Student: The target is a DUF192 domain-containing protein from Psychrobacter, and its site combines strands, neighboring loops and part of a helix.

Its sequence is: MTKTVLGDLNLYKANSFLSRLKGLLFTKELKTNSCILIIPCGSVHTIGMRYAIHILFLSKNNTILAIKNNLKPNRFCLGPRATYKVVELSAESEEIPLDVIGKKFSEDQL

The starting design, an 85-residue minibinder, is: MKRRYLKYLKEFLEKLENGEIDEKILAAMAFSGDNPAFERVREALGEVYGDEFVAEVEDLEGFKELLRSAIERAEEMIEEEEEEN

Predicted starting complex, target first:
């Protein structure tokens, strides 16, 4: 559906309200071909989650600023200062290669 | 190092220590993406440790420790700058 530097992914867009409800919706894990995009967002938490996630921290222009693979449940993770968007994937996906840092996550407007 | 960033870190840490910001409130602030006080802390951490800095913490106490370390480093940076001038 969405073309990304990681391949084609089913991208589910979440605002801050849906992200606040995350603890109430933790009964389902994302499929390995799917991701959640959160805007605006500079940090993540996994409080109450039952699975680990991979995280991309993106600038406003979709530049990949940093990557956190395998963030365990019940953690906080603060992204780089310029982070404006966060992408979360299930840790059942392959780890995100670090050499994509500095590239655009997608050429599409997100 | 500008003193305003040190102030942001200290003020936020004080609220964590006196219970004004508990773990639930901290999670909500971090999650909103636009909380001014939390964003100032993120700016200050970037000034202390660099624009690419990423931090993982397990709980409220871990976040306090992160801020204490950043405050110590910021104070060192200010002292180093004053000695060079």
């Amino acid at each position: 559906m969405t073309k990304t530097v990681l391949g084609d992914l089913n991208l589910y867009k979440a605002n801050s309200f849906l992200s606040r409800l995350k603890g109430l919706l933790f009964t389902k894990e994302l499929k390995t071909n799917s991701c959640i995009l959160i805007i605006p967002c500079g940090s993540v938490h996994t409080i109450g989650m039952r699975y680990a996630i991979h995280i991309l921290f993106l600038s406003k222009n979709n530049t990949i600023l940093a990557i956190k693979n395998n963030l365990k449940p019940n953690r906080f993770c603060l992204g780089p200062r310029a982070t404006y968007k966060v992408v979360e994937l299930s840790a059942e996906s392959e780890e995100i290669p670090l050499d994509v840092i500095g590239k655009k996550f997608s050429e599409d407007q997100l | 190092m500008k003193r305003r960033y040190l102030k942001y870190l200290k003020e936020f840490l004080e609220k964590l220590e006196n219970g004004e910001i508990d773990e639930k409130i901290l999670a909500a602030m971090a999650f909103s993406g636009d909380n001014p006080a939390f964003e100032r802390v993120r700016e200050a951490l970037g000034e202390v440790y660099g624009d690419e800095f990423v931090a993982e913490v397990e709980d409220l106490e871990g976040f306090k420790e992160l801020l204490r370390s950043a405050i110590e480093r910021a104070e060192e940076m200010i002292e180093e700058e004053e000695e060079e001038n």

Tutor: The structures are computed rather than measured, so every effect on binding is a prediction too.

Student: Each mutant is compared with the parent sequence, the best design so far. Binder Glu58 forms a salt bridge with target Arg75. How does E58L compare in affinity?

Tutor: It is predicted to fall short, with no reliable bound arrangement. Leucine cannot pair with arginine's charge, which probably explains the loss.

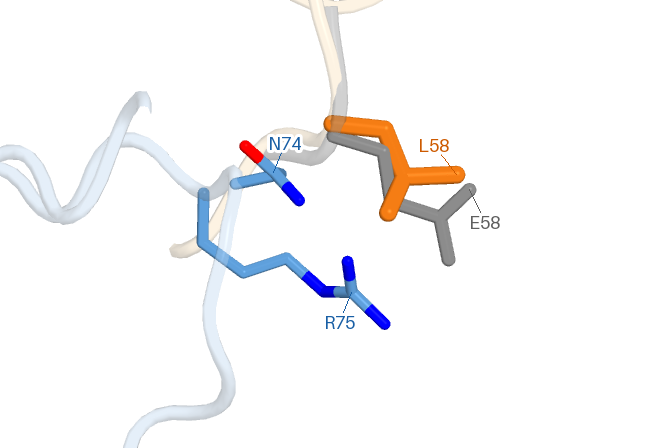
E58L is shown beside target Asn74 and Arg75, with the old side chain gray, the new one orange and target residues blue. Throughout, dashed lines are the polar contacts of just the one model drawn; the text goes by what most predictions agree on, which may be fewer bonds.

Student: Binder Glu43 rests against target Arg81, while binder Phe53 grazes target Leu78, Gly79 and Pro80. Does E43A+F53Q bind more tightly?

Tutor: No, far less tightly in the prediction, and its placement is uncertain. Losing either an acid near arginine or an aromatic loop residue could be responsible.

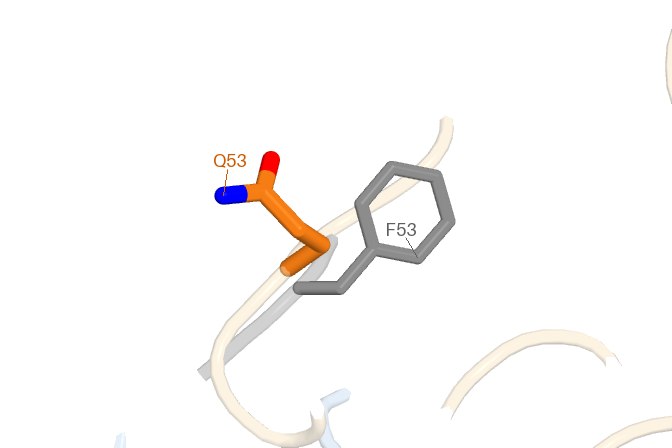
F53Q is shown with no target residue near enough to draw.

Student: Binder Arg42, in helix 3, hydrogen-bonds to the target backbone at Gly42, Gly79, Pro80, Arg81 and Thr83. Binder Phe63, in helix 4, touches target Leu78. Would R42K+F63S be a step backward?

Tutor: Yes, predicted binding worsens sharply, leaving no convincing complex. Lysine probably cannot reproduce arginine's spread of hydrogen bonds, and serine gives up hydrophobic bulk, but their effects cannot be separated.

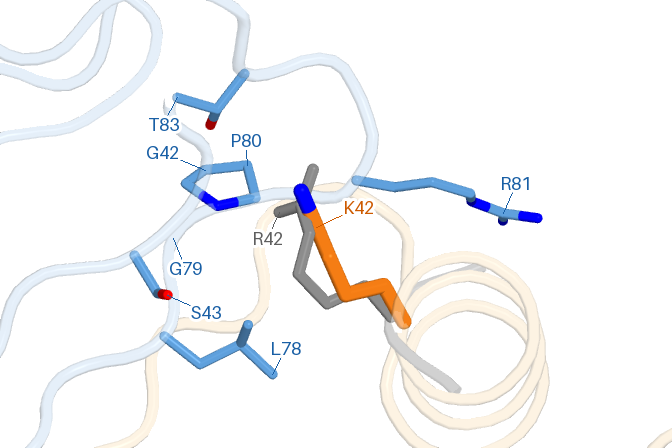
R42K is shown with target Gly42, Ser43, Leu78 through Arg81, and Thr83.

Student: Binder Phe31, in helix 2, lies against target Ser19, Arg20 and His45, and binder Glu52 skims target Pro80. How would F31Q+E52V change the interaction?

Tutor: It is expected to stay about the same, so neither change is kept. Gln31 retains those neighbors and hydrogen-bonds to target Ser19 and His45. The binder backbone gains bonds to target Ser16 and Ser43, while binder Arg42 loses its bond to target Gly79. The cost of burying polar groups may offset the gains.

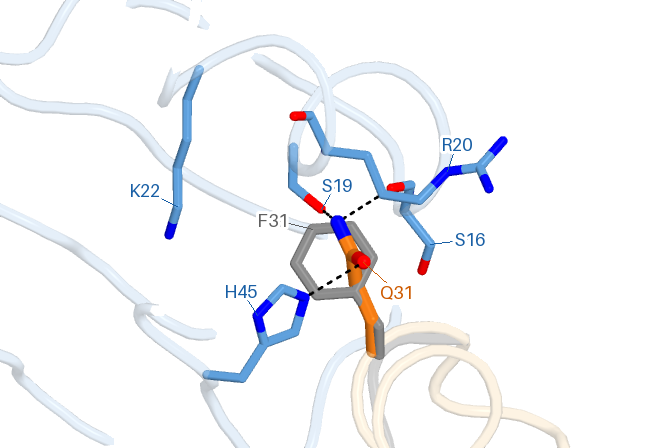
F31Q is shown among target Ser16, Ser19, Arg20, Lys22 and His45.

Student: Glu56, on the binder's strand, forms salt bridges with target Lys68 and Arg75 and touches target Leu71. Might E56L bind more poorly?

Tutor: Yes, much poorer binding is expected, with no dependable pose. Leucine presumably leaves both positive charges without their partner.

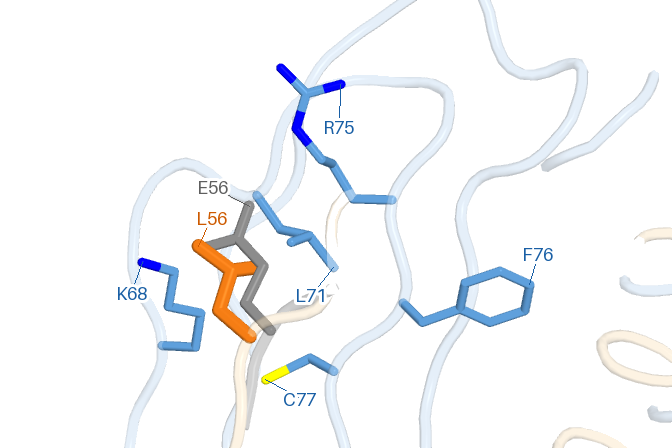
E56L is shown near target Lys68, Leu71 and Arg75.

Student: Binder Val54, just before that strand, contacts target Pro80. Is V54P expected to keep, gain or lose binding?

Tutor: It is predicted to lose a great deal, and no clear docking emerges. Proline restricts the backbone and may disturb the adjoining strand, where binder Ala55 and Val57 pair with target Leu78 and Phe76.

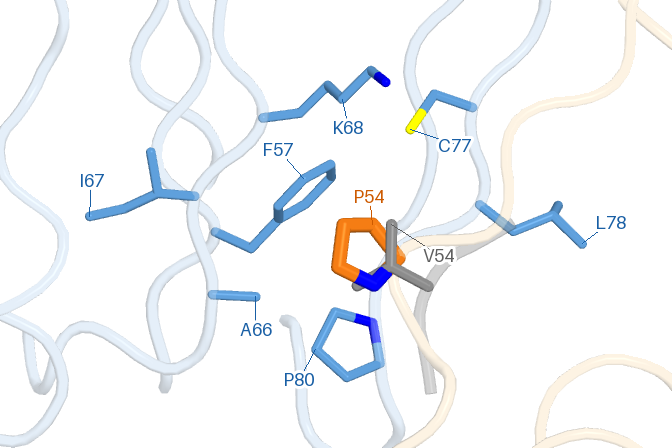
V54P is shown with target residues including Cys77, Leu78 and Pro80.

Student: Binder Glu47, in helix 3, makes a salt bridge with target Arg81. How does E47F compare with the parent sequence?

Tutor: Its predicted affinity falls far short, without a trustworthy pose. An aromatic ring apparently cannot substitute for the charge pair.

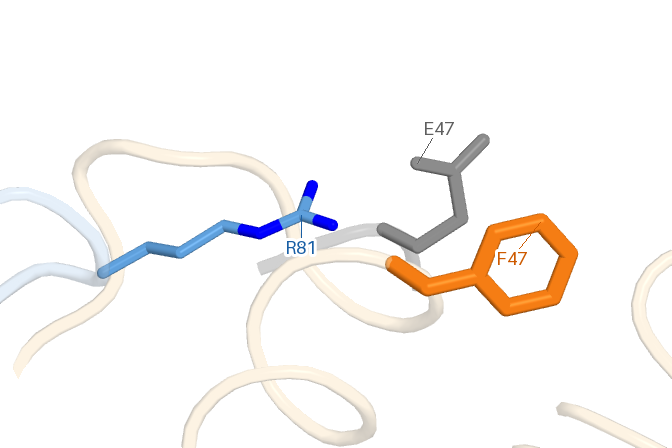
E47F is shown beside target Arg81.

Student: E47S+F53W replaces that same glutamate and the binder's lightly contacting Phe53. Does it bind more tightly?

Tutor: No, modeled binding is far weaker, and the contacts are unresolved. The missing salt bridge is again a plausible cause, though the larger tryptophan could contribute.

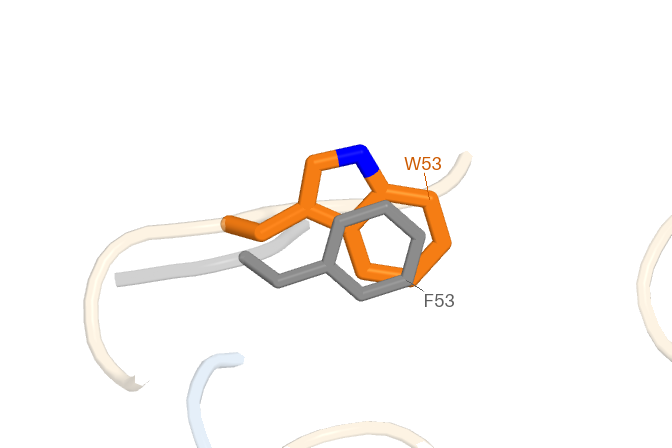
F53W is shown with no target residue within drawing distance.

Student: Binder Ala30, in helix 2, only brushes target Ser43, and binder Glu58 pairs with target Arg75. Would A30S+E58D be a step backward?

Tutor: Yes, computed binding worsens, with no settled placement. Aspartate keeps the charge but may lack the reach, while serine may be too polar for its surroundings. Either could matter.

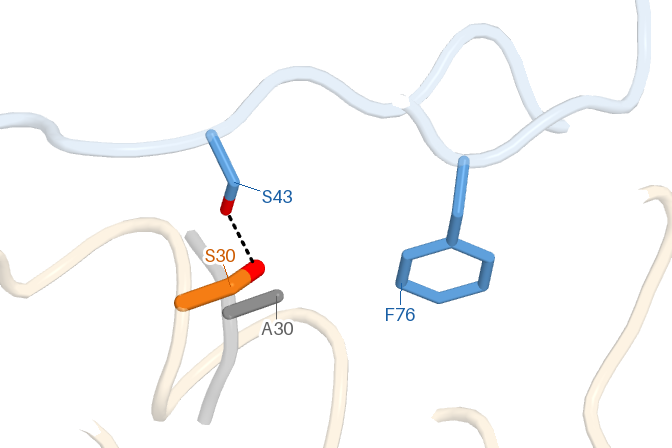
A30S is shown near target Ser43 and Phe76.

Student: Returning to binder Glu56, between target Lys68 and Arg75, how would E56M change the interaction?

Tutor: It is predicted to weaken it greatly, again without a credible complex. Flexible methionine fares like leucine, suggesting that the missing charge matters more than shape.

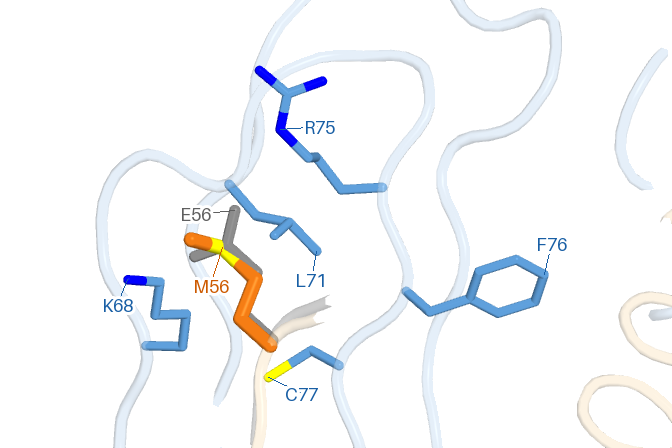
E56M is shown near target Lys68, Leu71 and Arg75.

Student: Binder Phe63 leans on target Leu78. Might F63M bind more poorly?

Tutor: No, it is predicted to bind better and becomes the parent sequence. Met63 still touches target Leu78. Binder Arg42 now reaches that leucine too, but loses its hydrogen bond and packing with target Arg81. A flexible hydrophobic chain may fit more comfortably, though the contacts do not clearly explain the gain.

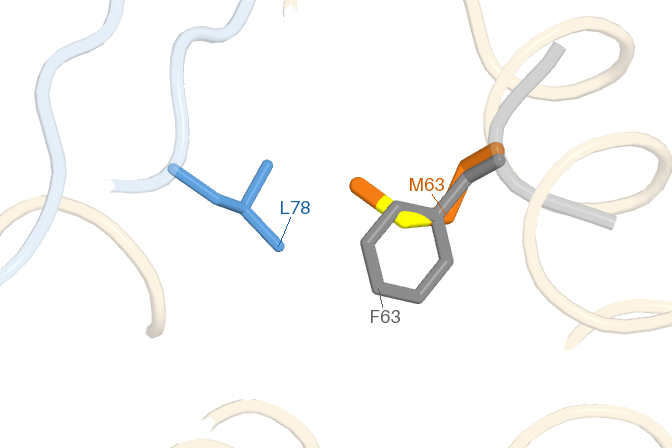
F63M is shown beside target Leu78.

Student: Binder Ala30 now sits just within reach of target Ser43 and Phe76. Should A30V keep, gain or lose binding?

Tutor: A gain is expected, and the change is carried forward. Val30 nestles against target Ser43, Val44, His45 and Phe76, probably filling space that alanine leaves empty. That seems to outweigh losing the contacts of binder Phe38 with target Ser43 and binder Arg42 with target Leu78.

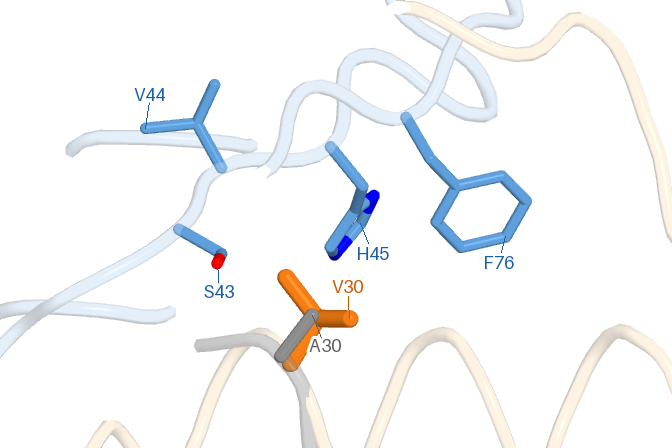
A30V is shown with target Ser43, Val44, His45 and Phe76.

Student: Binder Ala27, in helix 2, touches target His45 and Phe76, whereas binder Gly62, in helix 4, has no consistent target contact. How does A27M+G62E compare?

Tutor: It outperforms the parent sequence in predicted affinity and replaces it. Met27 keeps both contacts and extends to target Ile47, and binder Phe31 gains a backbone hydrogen bond to target Arg20. Added hydrophobic packing is a likely reason, although Glu62, still without a steady partner, might stabilize its helix.

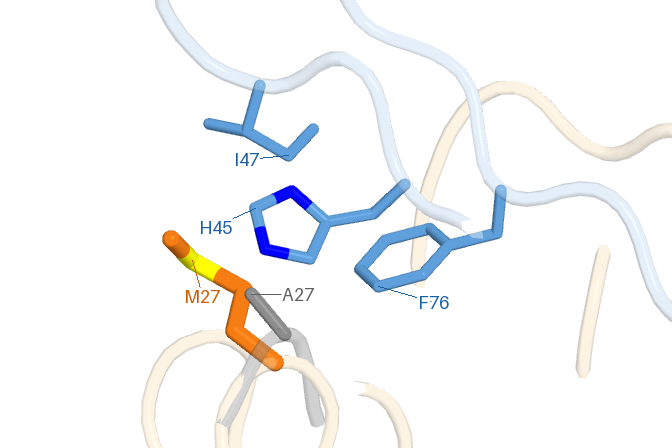
A27M is shown with target His45, Ile47 and Phe76.

Student: Binder Glu47 still pairs with target Arg81. Does E47Q bind more tightly?

Tutor: No, less tightly by prediction, so glutamate stays. Gln47 hardly reaches the arginine. Since glutamine is similar in size but neutral, charge seems important, consistent with the phenylalanine and serine mutants.

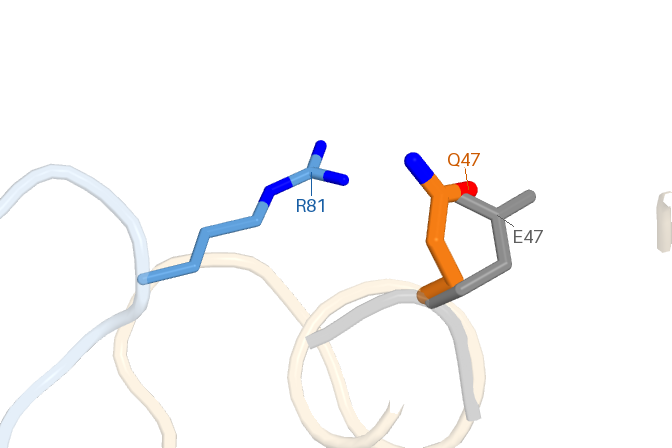
E47Q is shown beside target Arg81.

Student: Binder Leu26 contacts target Phe76, and binder Met27 spans target His45, Ile47 and Phe76. Would L26W+M27F be a step backward?

Tutor: No, the prediction is more like standing still, and the parent sequence stays. Trp26 meets target Phe76, while Phe27 retains only target Ile47. Other contacts shuffle: binder Val30, for example, trades target Ser43 and Val44 for Ile47. The rings appear to redistribute packing without improving it.

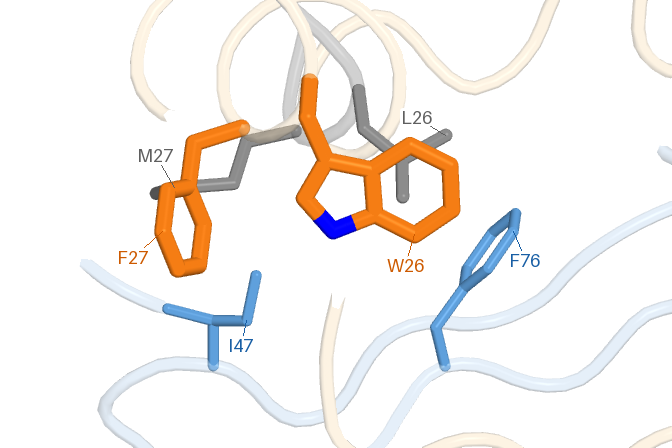
L26W+M27F is shown near target Ile47 and Phe76, with the old binder laid onto the new pose.

Student: Binder Lys2, in a loop, has no lasting target contact. Binder Phe31 now touches target Phe17 and Arg20, with a backbone hydrogen bond to the latter. How would K2R+F31Q change the interaction?

Tutor: It is expected to strengthen it, and both changes are kept. Gln31 lies against target Arg20 and His45 and hydrogen-bonds to the histidine, while Arg2 finds no steady partner. That bond may help, but F31Q+E52V makes no headway on the starting design, so the reshaped helix 2 surface or the accompanying changes may matter.

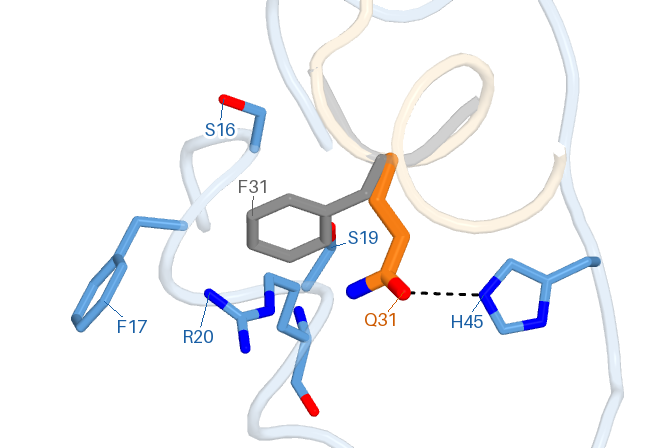
F31Q is shown among target Ser16, Phe17, Ser19, Arg20 and His45.

Student: Which design is best overall?

Tutor: The one carrying K2R+A27M+A30V+F31Q+G62E+F63M, with a confidently modeled interface and far better predicted binding than the start.

Its sequence is: MRRRYLKYLKEFLEKLENGEIDEKILMAMVQSGDNPAFERVREALGEVYGDEFVAEVEDLEEMKELLRSAIERAEEMIEEEEEEN

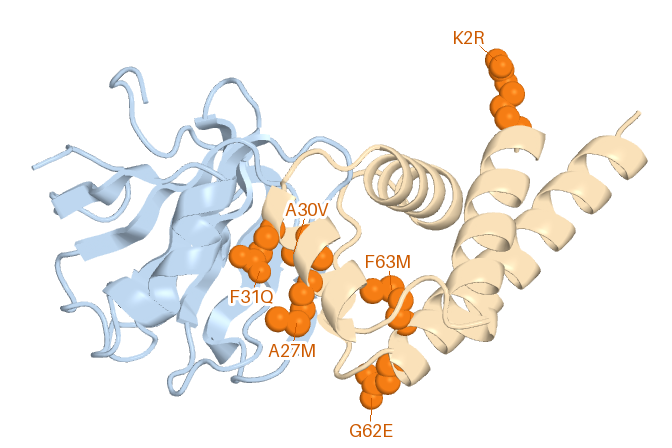
The final complex is shown with the target pale blue, the binder pale orange and side chains that differ from the start as orange spheres.

Student: What does this target want from a binder?

Tutor: The predictions favor a binder strand whose Ala55 and Val57 pair with target Leu78 and Phe76, supported by acids: binder Glu56 facing target Lys68 and Arg75, Glu58 facing that same arginine, and binder Glu47, alongside Glu43 and Asp51, facing target Arg81. They also favor keeping binder Arg42 against the target's loop backbone, though no mutant isolates it.

For packing, they favor moderate hydrophobic side chains: binder Met63 on target Leu78, and binder Val30 and probably Met27 over target His45 and Phe76. In that setting, binder Gln31 can add a hydrogen bond. They argue against neutralizing binder positions 47, 56 or 58, or placing proline at 54, and show no benefit from bulky aromatics at 26 and 27 together.